# Binding the strands of a bacterial S26 peptidase domain

An exposed protein strand poses a double problem: its backbone needs hydrogen-bond partners in a precise geometry, while its side chains can set greasy groups beside charged ones. A nanobody faced such a surface on a bacterial Peptidase S26 domain-containing protein. All structures and binding effects here were predicted by computation, and none was measured.

Target sequence: MFKVFEVSGYSLYPLLKEAERIFCIKVFSFSSLKPLDIVVFYKEPQGLMIKQIKSIDQEQYFVVGTNADSIDSRDFGTISKNEIKYKLLFKF

Starting nanobody: QVQLVESGGALVQPGGSLRLSCAASGFTFSIKVMSWYRQAPGKEREWVAAINVDRGETSYEDSVKGRFTISRDDARNTVYLQMNSLKPEDTAVYYCARVVVRGDRVFEYWGQGTQVTVSS

Predicted starting complex, target first:
């Protein structure tokens, strides 16, 4: 399953830029994820978020934004694979 | 309140045509990208087509290329899906959606869907 996202503002700038469209694929239990992948995941209380994988340890994913003020794994710790819903395939 | 409303779904014969509409209201910032998705019985919801209204660019899932056309009416804030050469495999509930990344968060806005049935 695929999903197309509109990028608005400075989300993950400069990895993503205003008005870009990103084509994302659903992440399944068998999906391969690696550092530098950009992922959409669910995290309470923020909801759906998008971040870049910095490191992976034993199916625990450390995700970061591109801004020092980003709320990410530096604040809430790692996420598990079942929280990851989509990964970016390409921009267009 | 933010709202997307689909309309135009109907029962049609194979080879027929339909035009779906998606009316958007209540957004506080301009819509740049709108998409159509569909969900057939027992299947996952799948992307069909997208339009970037600022660039006039359209994109389509392979199985609908050449048969479906996505377009926009700027004056009415409405997006259309013209579906030609309809096949039984196109039977689904069709949803329009805006999915946007803003401030590192993802916001999804979905209509309630309109049923398209292609059957002899």
């Amino acid at each position: 399953m695929f999903k197309v996202f509109e990028v608005s503002g400075y989300s993950l700038y400069p990895l993503l830029k205003e008005a870009e469209r990103i084509f994302c694929i659903k992440v399944f239990s068998f999906s391969s994820l690696k550092p530098l992948d950009i992922v959409v995941f669910y995290k309470e209380p923020q909801g759906l978020m998008i971040k870049q994988i910095k490191s992976i340890d034993q199916e625990q994913y450390f995700v970061v934004g591109t801004n020092a003020d980003s709320i990410d794994s530096r604040d809430f710790g790692t996420i598990s694979k079942n929280e990851i819903k989509y990964k970016l395939l390409f921009k267009f | 309140q933010v709202q997307l409303v689909e309309s135009g779904g109907a029962l049609v014969q194979p080879g027929g045509s339909l035009r779906l509409s998606c009316a958007a209201s209540g957004f506080t910032f301009s819509i740049k990208v709108m998409s159509w998705y569909r969900q057939a019985p027992g299947k996952e919801r799948e992307w069909v087509a997208a339009i970037n209204v600022d660039r006039g660019e359209t994109s389509y899932e392979d199985s609908v290329k050449g048969r479906f056309t996505i377009s926009r009416d700027d004056a009415r804030n409405t997006v259309y899906l013209q579906m030609n050469s309809l096949k039984p495999e196109d039977t689904a509930v069709y949803y329009c959606a805006r999915v946007v990344v803003r401030g590192d968060r993802v916001f999804e806005y979905w209509g309630q869907g309109t049923q398209v049935t292609v059957s002899s």

Numbering runs sequentially along each chain and follows no antibody scheme. In the starting model, the binder's CDR3 loop paired backbone to backbone with target Glu6, Ser8, Leu48 and Ile50, while CDR1 and CDR2 met target Glu6 and Arg21. Each mutant was made from the best design so far, the incumbent, and only changes that improved on it were carried forward.

## CDR3 along the target strands

Introducing valine 99 to phenylalanine increased the binder's predicted affinity, and the change was kept. The ring retained valine's packing against target Lys3 and Phe5 and added Val4, while the backbone bond to target Glu6 survived. Broader coverage of the strand may have helped, although other CDR3 contacts also shifted.

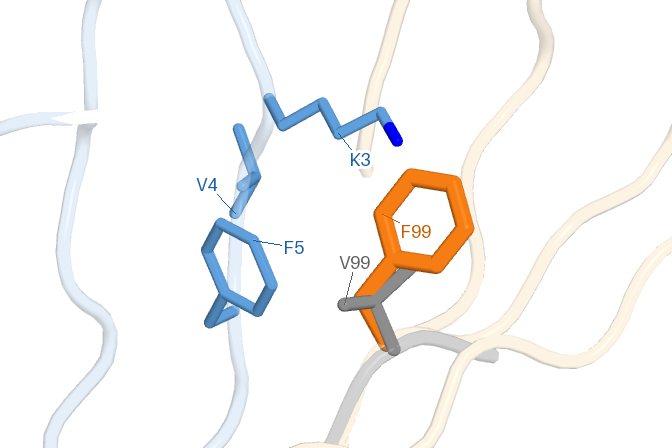
Valine 99 to phenylalanine, with the old side chain in gray, the new in orange, and target Lys3, Val4 and Phe5 in blue. In every panel, a dashed line is a polar contact in that particular model; the text goes by what most predictions agree on, which may be fewer bonds.

Next to the incumbent, the valine 100 to leucine mutant was modelled as binding about equally well. Leucine rested on target Glu6, which valine had only grazed, but binder Gly103 lost its backbone bond to target Tyr10.

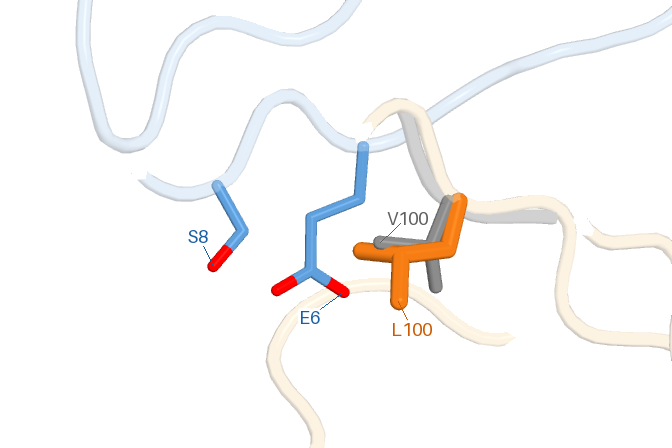
Valine 100 to leucine, beside target Glu6 and Ser8.

With valine 106 to phenylalanine in place, predicted binding was far worse. Valine had nestled among target Phe5, Val40, Leu48, Met49 and Ile50. The mutant could not be placed reliably on the target, so crowding by the ring was only an inference.

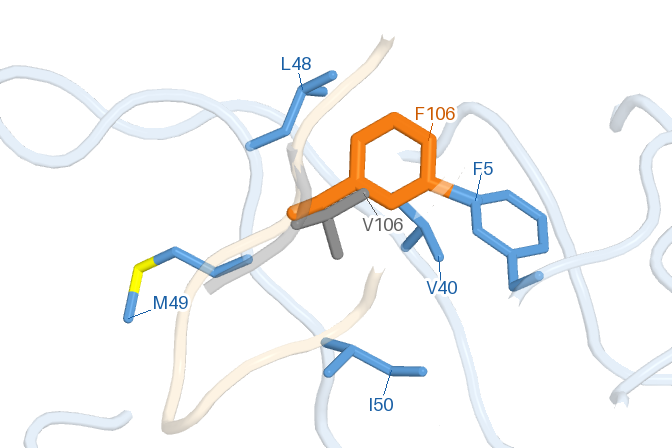
Valine 106 to phenylalanine, with target Phe5, Val40, Leu48, Met49 and Ile50.

## CDR1 and CDR3 around target Glu6

Lysine 32 to arginine was predicted to preserve the incumbent's affinity. Lysine had contacted only target Glu6, whereas arginine formed salt bridges with target Glu6 and Glu18 and reached Ala19 and the Val7 backbone. Exposed charges must shed water to pair, which may have cancelled the benefit.

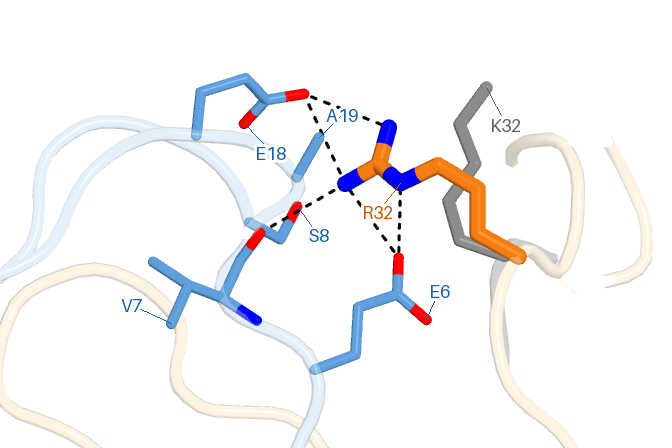
Lysine 32 to arginine, near target Glu6, Val7, Glu18 and Ala19.

Valine 101 to isoleucine was expected to leave the binder about as able to bind. Isoleucine kept the backbone bonds and the packing against target Phe5 and Ile50, and extended to Val7 and Ile22 without evident benefit.

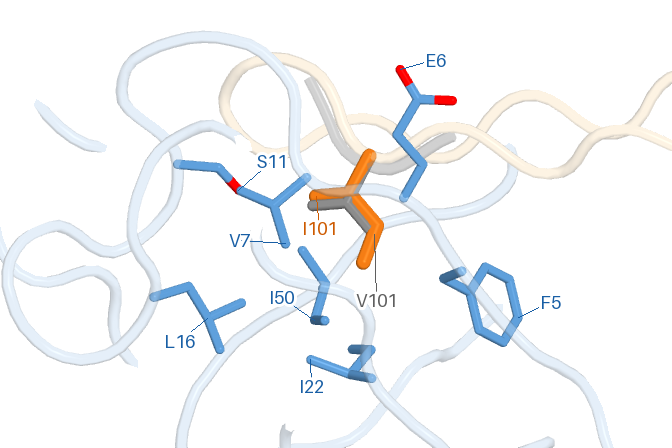
Valine 101 to isoleucine, among target Phe5, Val7, Ile22 and Ile50.

Introducing serine 30 to alanine left computed affinity essentially unchanged. Both residues merely brushed target Glu6, suggesting that the hydroxyl contributed little.

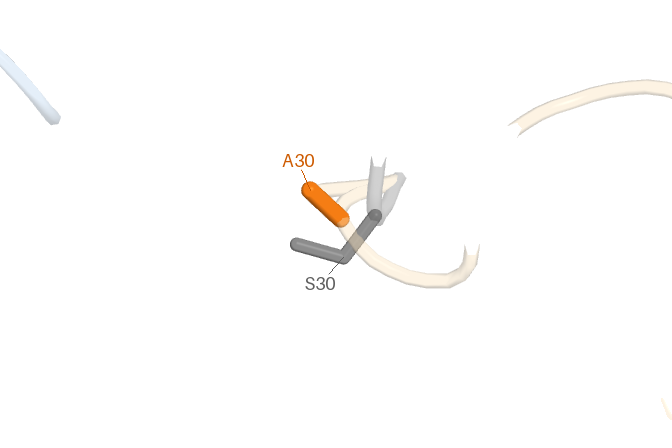
Serine 30 to alanine, with no target residue near enough to be drawn.

Beside the incumbent, the phenylalanine 99 to histidine mutant was predicted to bind about as well. Histidine held on to target Lys3, Phe5 and the Glu6 backbone but lost Val4. A flat ring may therefore have mattered more than that particular contact.

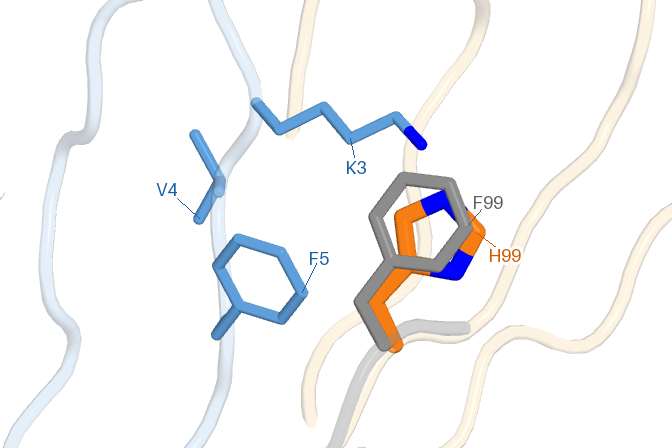
Phenylalanine 99 to histidine, against target Lys3, Val4 and Phe5.

## The loops from target Arg21 to Leu48

With phenylalanine 29 to serine, lysine 32 to arginine, arginine 105 to tyrosine and valine 106 to alanine in place together, predicted binding improved, and this mutant became the incumbent. Binder position 29 had no lasting target contact before or after, and Arg32 again bridged target Glu6 and Glu18. Tyrosine kept the old contact with target Gln46 and added Met49. Alanine retained target Phe5 and Leu48 but withdrew from Val40, Met49 and Ile50. This mutant alone could not show which change deserved credit.

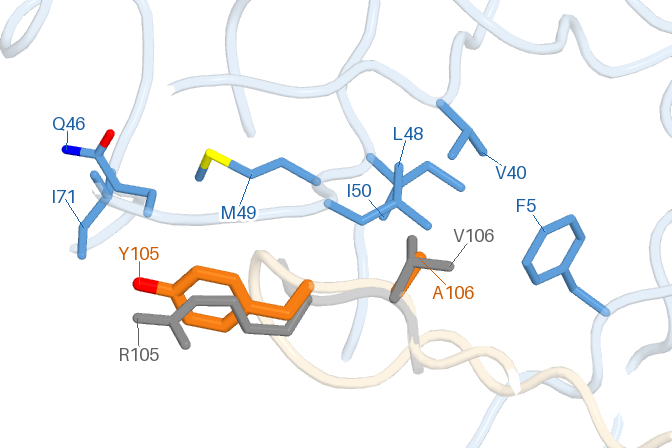
Valine 106 to alanine and arginine 105 to tyrosine, near target Phe5, Gln46, Leu48 and Met49.

Arginine 32 to tyrosine, valine 33 to leucine, glutamate 57 to isoleucine and phenylalanine 99 to valine were together predicted to preserve the incumbent's affinity. Binder positions 32 and 57 lost their salt bridges, while contact with target Val4 passed from position 99 to Leu33. Gains may have masked losses, but the effects could not be separated.

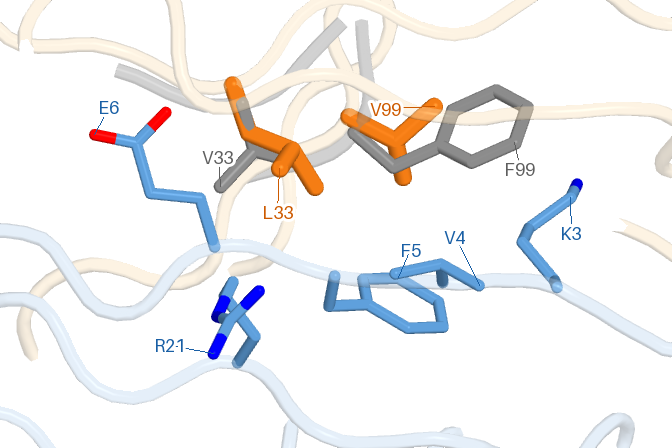
Phenylalanine 99 to valine and valine 33 to leucine, with target Lys3, Val4, Phe5, Glu6 and Arg21.

Alanine 106 to leucine was expected to leave the binder far less able to bind. Leucine regained target Val40, Met49 and Ile50, but binder Val101 lost target Val7 and Ile22, and binder Gly103 lost its bond to target Tyr10. As with phenylalanine, bulk here probably kept CDR3 from seating well.

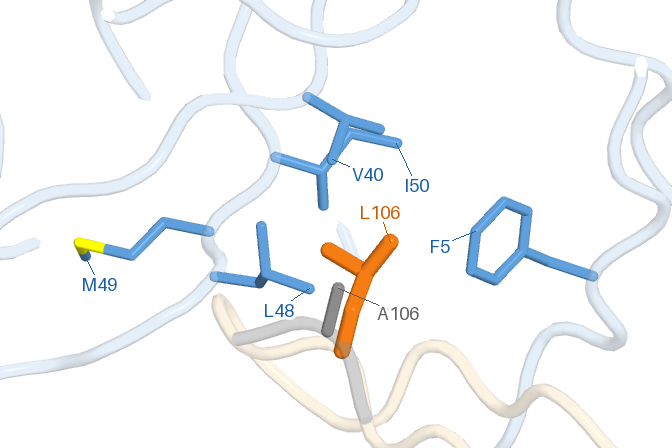
Alanine 106 to leucine, among target Phe5, Val40, Leu48, Met49 and Ile50.

## The charged patch at target Glu6 and Arg21

Introducing valine 33 to isoleucine increased predicted affinity, and the change was carried forward. Isoleucine stayed against target Arg21 and traded contact with Glu6 for Val4, a hydrophobic partner that plausibly suited its extra carbon. Target Arg21 also gained a hydrogen bond with binder Asn52 and lost its salt bridge with binder Glu57.

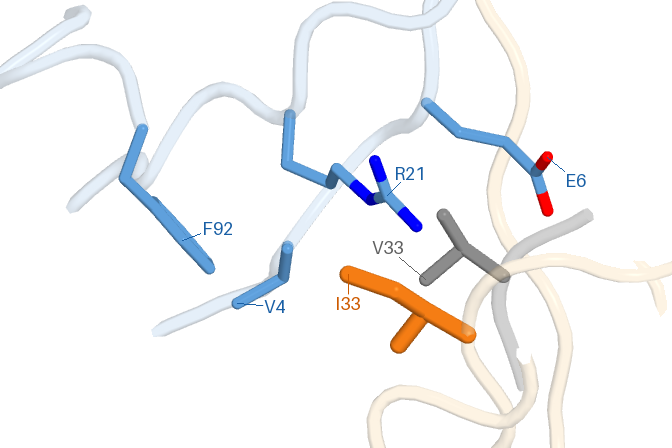
Valine 33 to isoleucine, near target Val4, Glu6, Arg21 and Phe92.

Next to the incumbent, the arginine 98 to proline mutant was modelled as binding far worse. Arginine had formed a salt bridge with target Glu6, whereas proline made no persistent contact. Proline also restricts the backbone and lacks an amide hydrogen, so both charge and loop shape may have suffered.

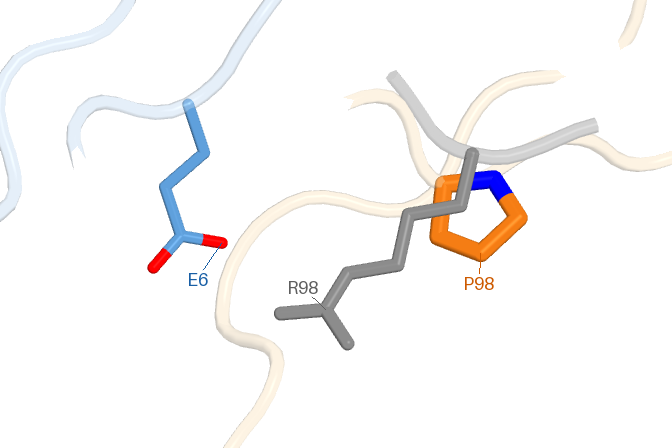
Arginine 98 to proline, beside target Glu6.

With asparagine 52 to aspartate in place, predicted binding was stronger, giving a new incumbent. The hydrogen bond to target Arg21 became a salt bridge with almost no change in side-chain size, and binder Arg55 also came to lie against that arginine. Negative charge probably suited this gathering of positive groups.

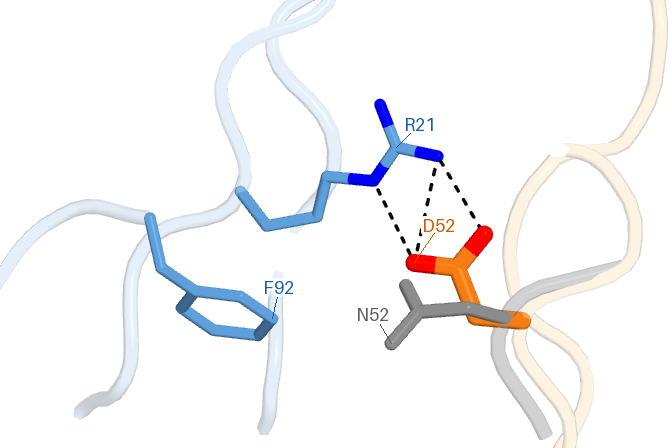
Asparagine 52 to aspartate, with target Arg21 and Phe92.

## Contact points in CDR3 and CDR2

Alanine 106 to valine, compared with the incumbent, was predicted to reduce affinity. Valine recovered target Val40, Met49 and Ile50, while binder Arg32 lost its salt bridge to target Glu6. This reversal isolated one of the earlier grouped changes and supported alanine, despite its sparser contacts.

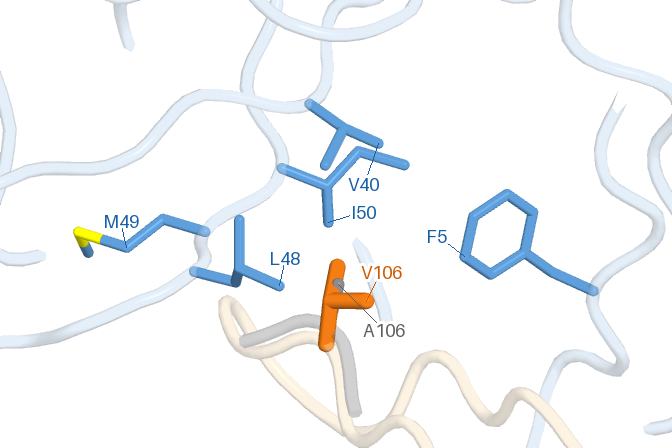
Alanine 106 to valine, among target Phe5, Val40, Leu48, Met49 and Ile50.

Aspartate 54 to tyrosine was expected to leave the binder less able to bind. Aspartate had paired with target Arg21, and the neutral ring found no steady partner. Binder Glu57 resumed its bridge to that arginine, apparently without making up the loss, and binder Arg32 let go of target Glu6.

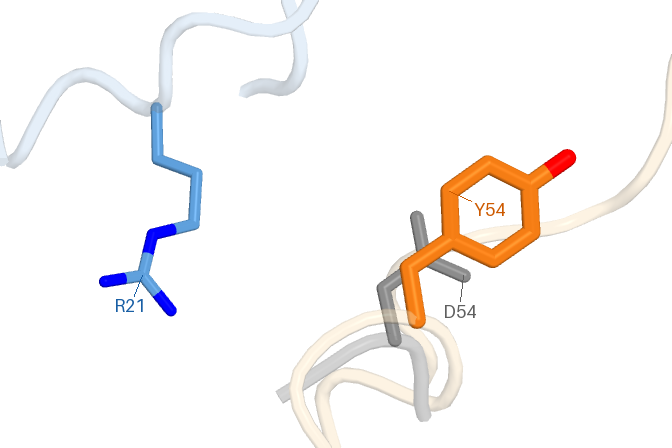
Aspartate 54 to tyrosine, beside target Arg21.

Introducing glycine 103 to proline sharply decreased predicted affinity. Glycine's backbone had hydrogen-bonded to target Tyr10 and Ser11, whereas proline only leaned against them. Its rigid ring and missing amide hydrogen probably disrupted the pairing, and binder Arg32 and Asp54 also lost their salt bridges.

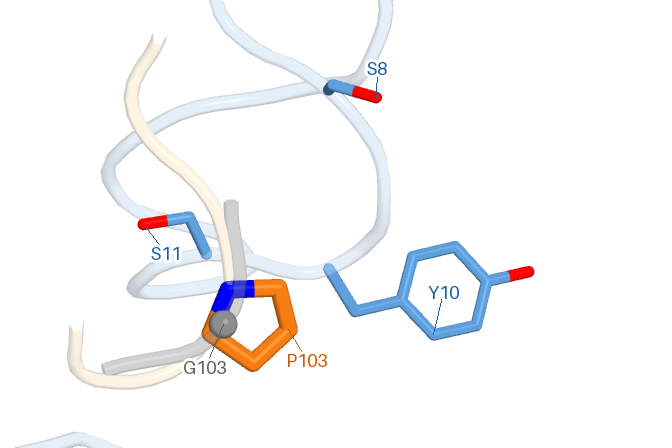
Glycine 103 to proline, near target Ser8, Tyr10 and Ser11.

## The whole interface

The best design was the incumbent established by asparagine 52 to aspartate, and it was predicted to bind far better than the start, with a confidently modelled interface. Its new residues were Ser29, Arg32, Ile33, Asp52, Phe99, Tyr105 and Ala106.

Final nanobody: QVQLVESGGALVQPGGSLRLSCAASGFTSSIRIMSWYRQAPGKEREWVAAIDVDRGETSYEDSVKGRFTISRDDARNTVYLQMNSLKPEDTAVYYCARFVVRGDYAFEYWGQGTQVTVSS

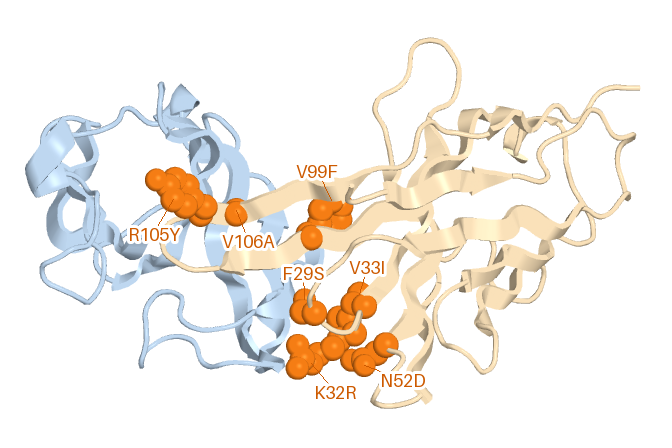
The final complex, with the target in pale blue, the binder in pale orange, and side chains that differ from the start as orange spheres.

The predictions favored a CDR3 that paired its backbone with the target at binder positions 99, 101, 103, 104 and 106. Within that loop they preferred a ring at 99, accepted valine or isoleucine at 101, and favored glycine at 103 and a small alanine at 106. Around it, they favored hydrophobic Ile33 against target Val4, positive Arg98 facing target Glu6, and negative Asp52 and Asp54 facing target Arg21. Binder Ser29, Arg32 and Tyr105 were retained without evidence of individual benefit. The changes to avoid, by these predictions, were proline at 98 or 103, tyrosine in place of the acid at 54, and added bulk at 106, even where the larger residue touched more of the target.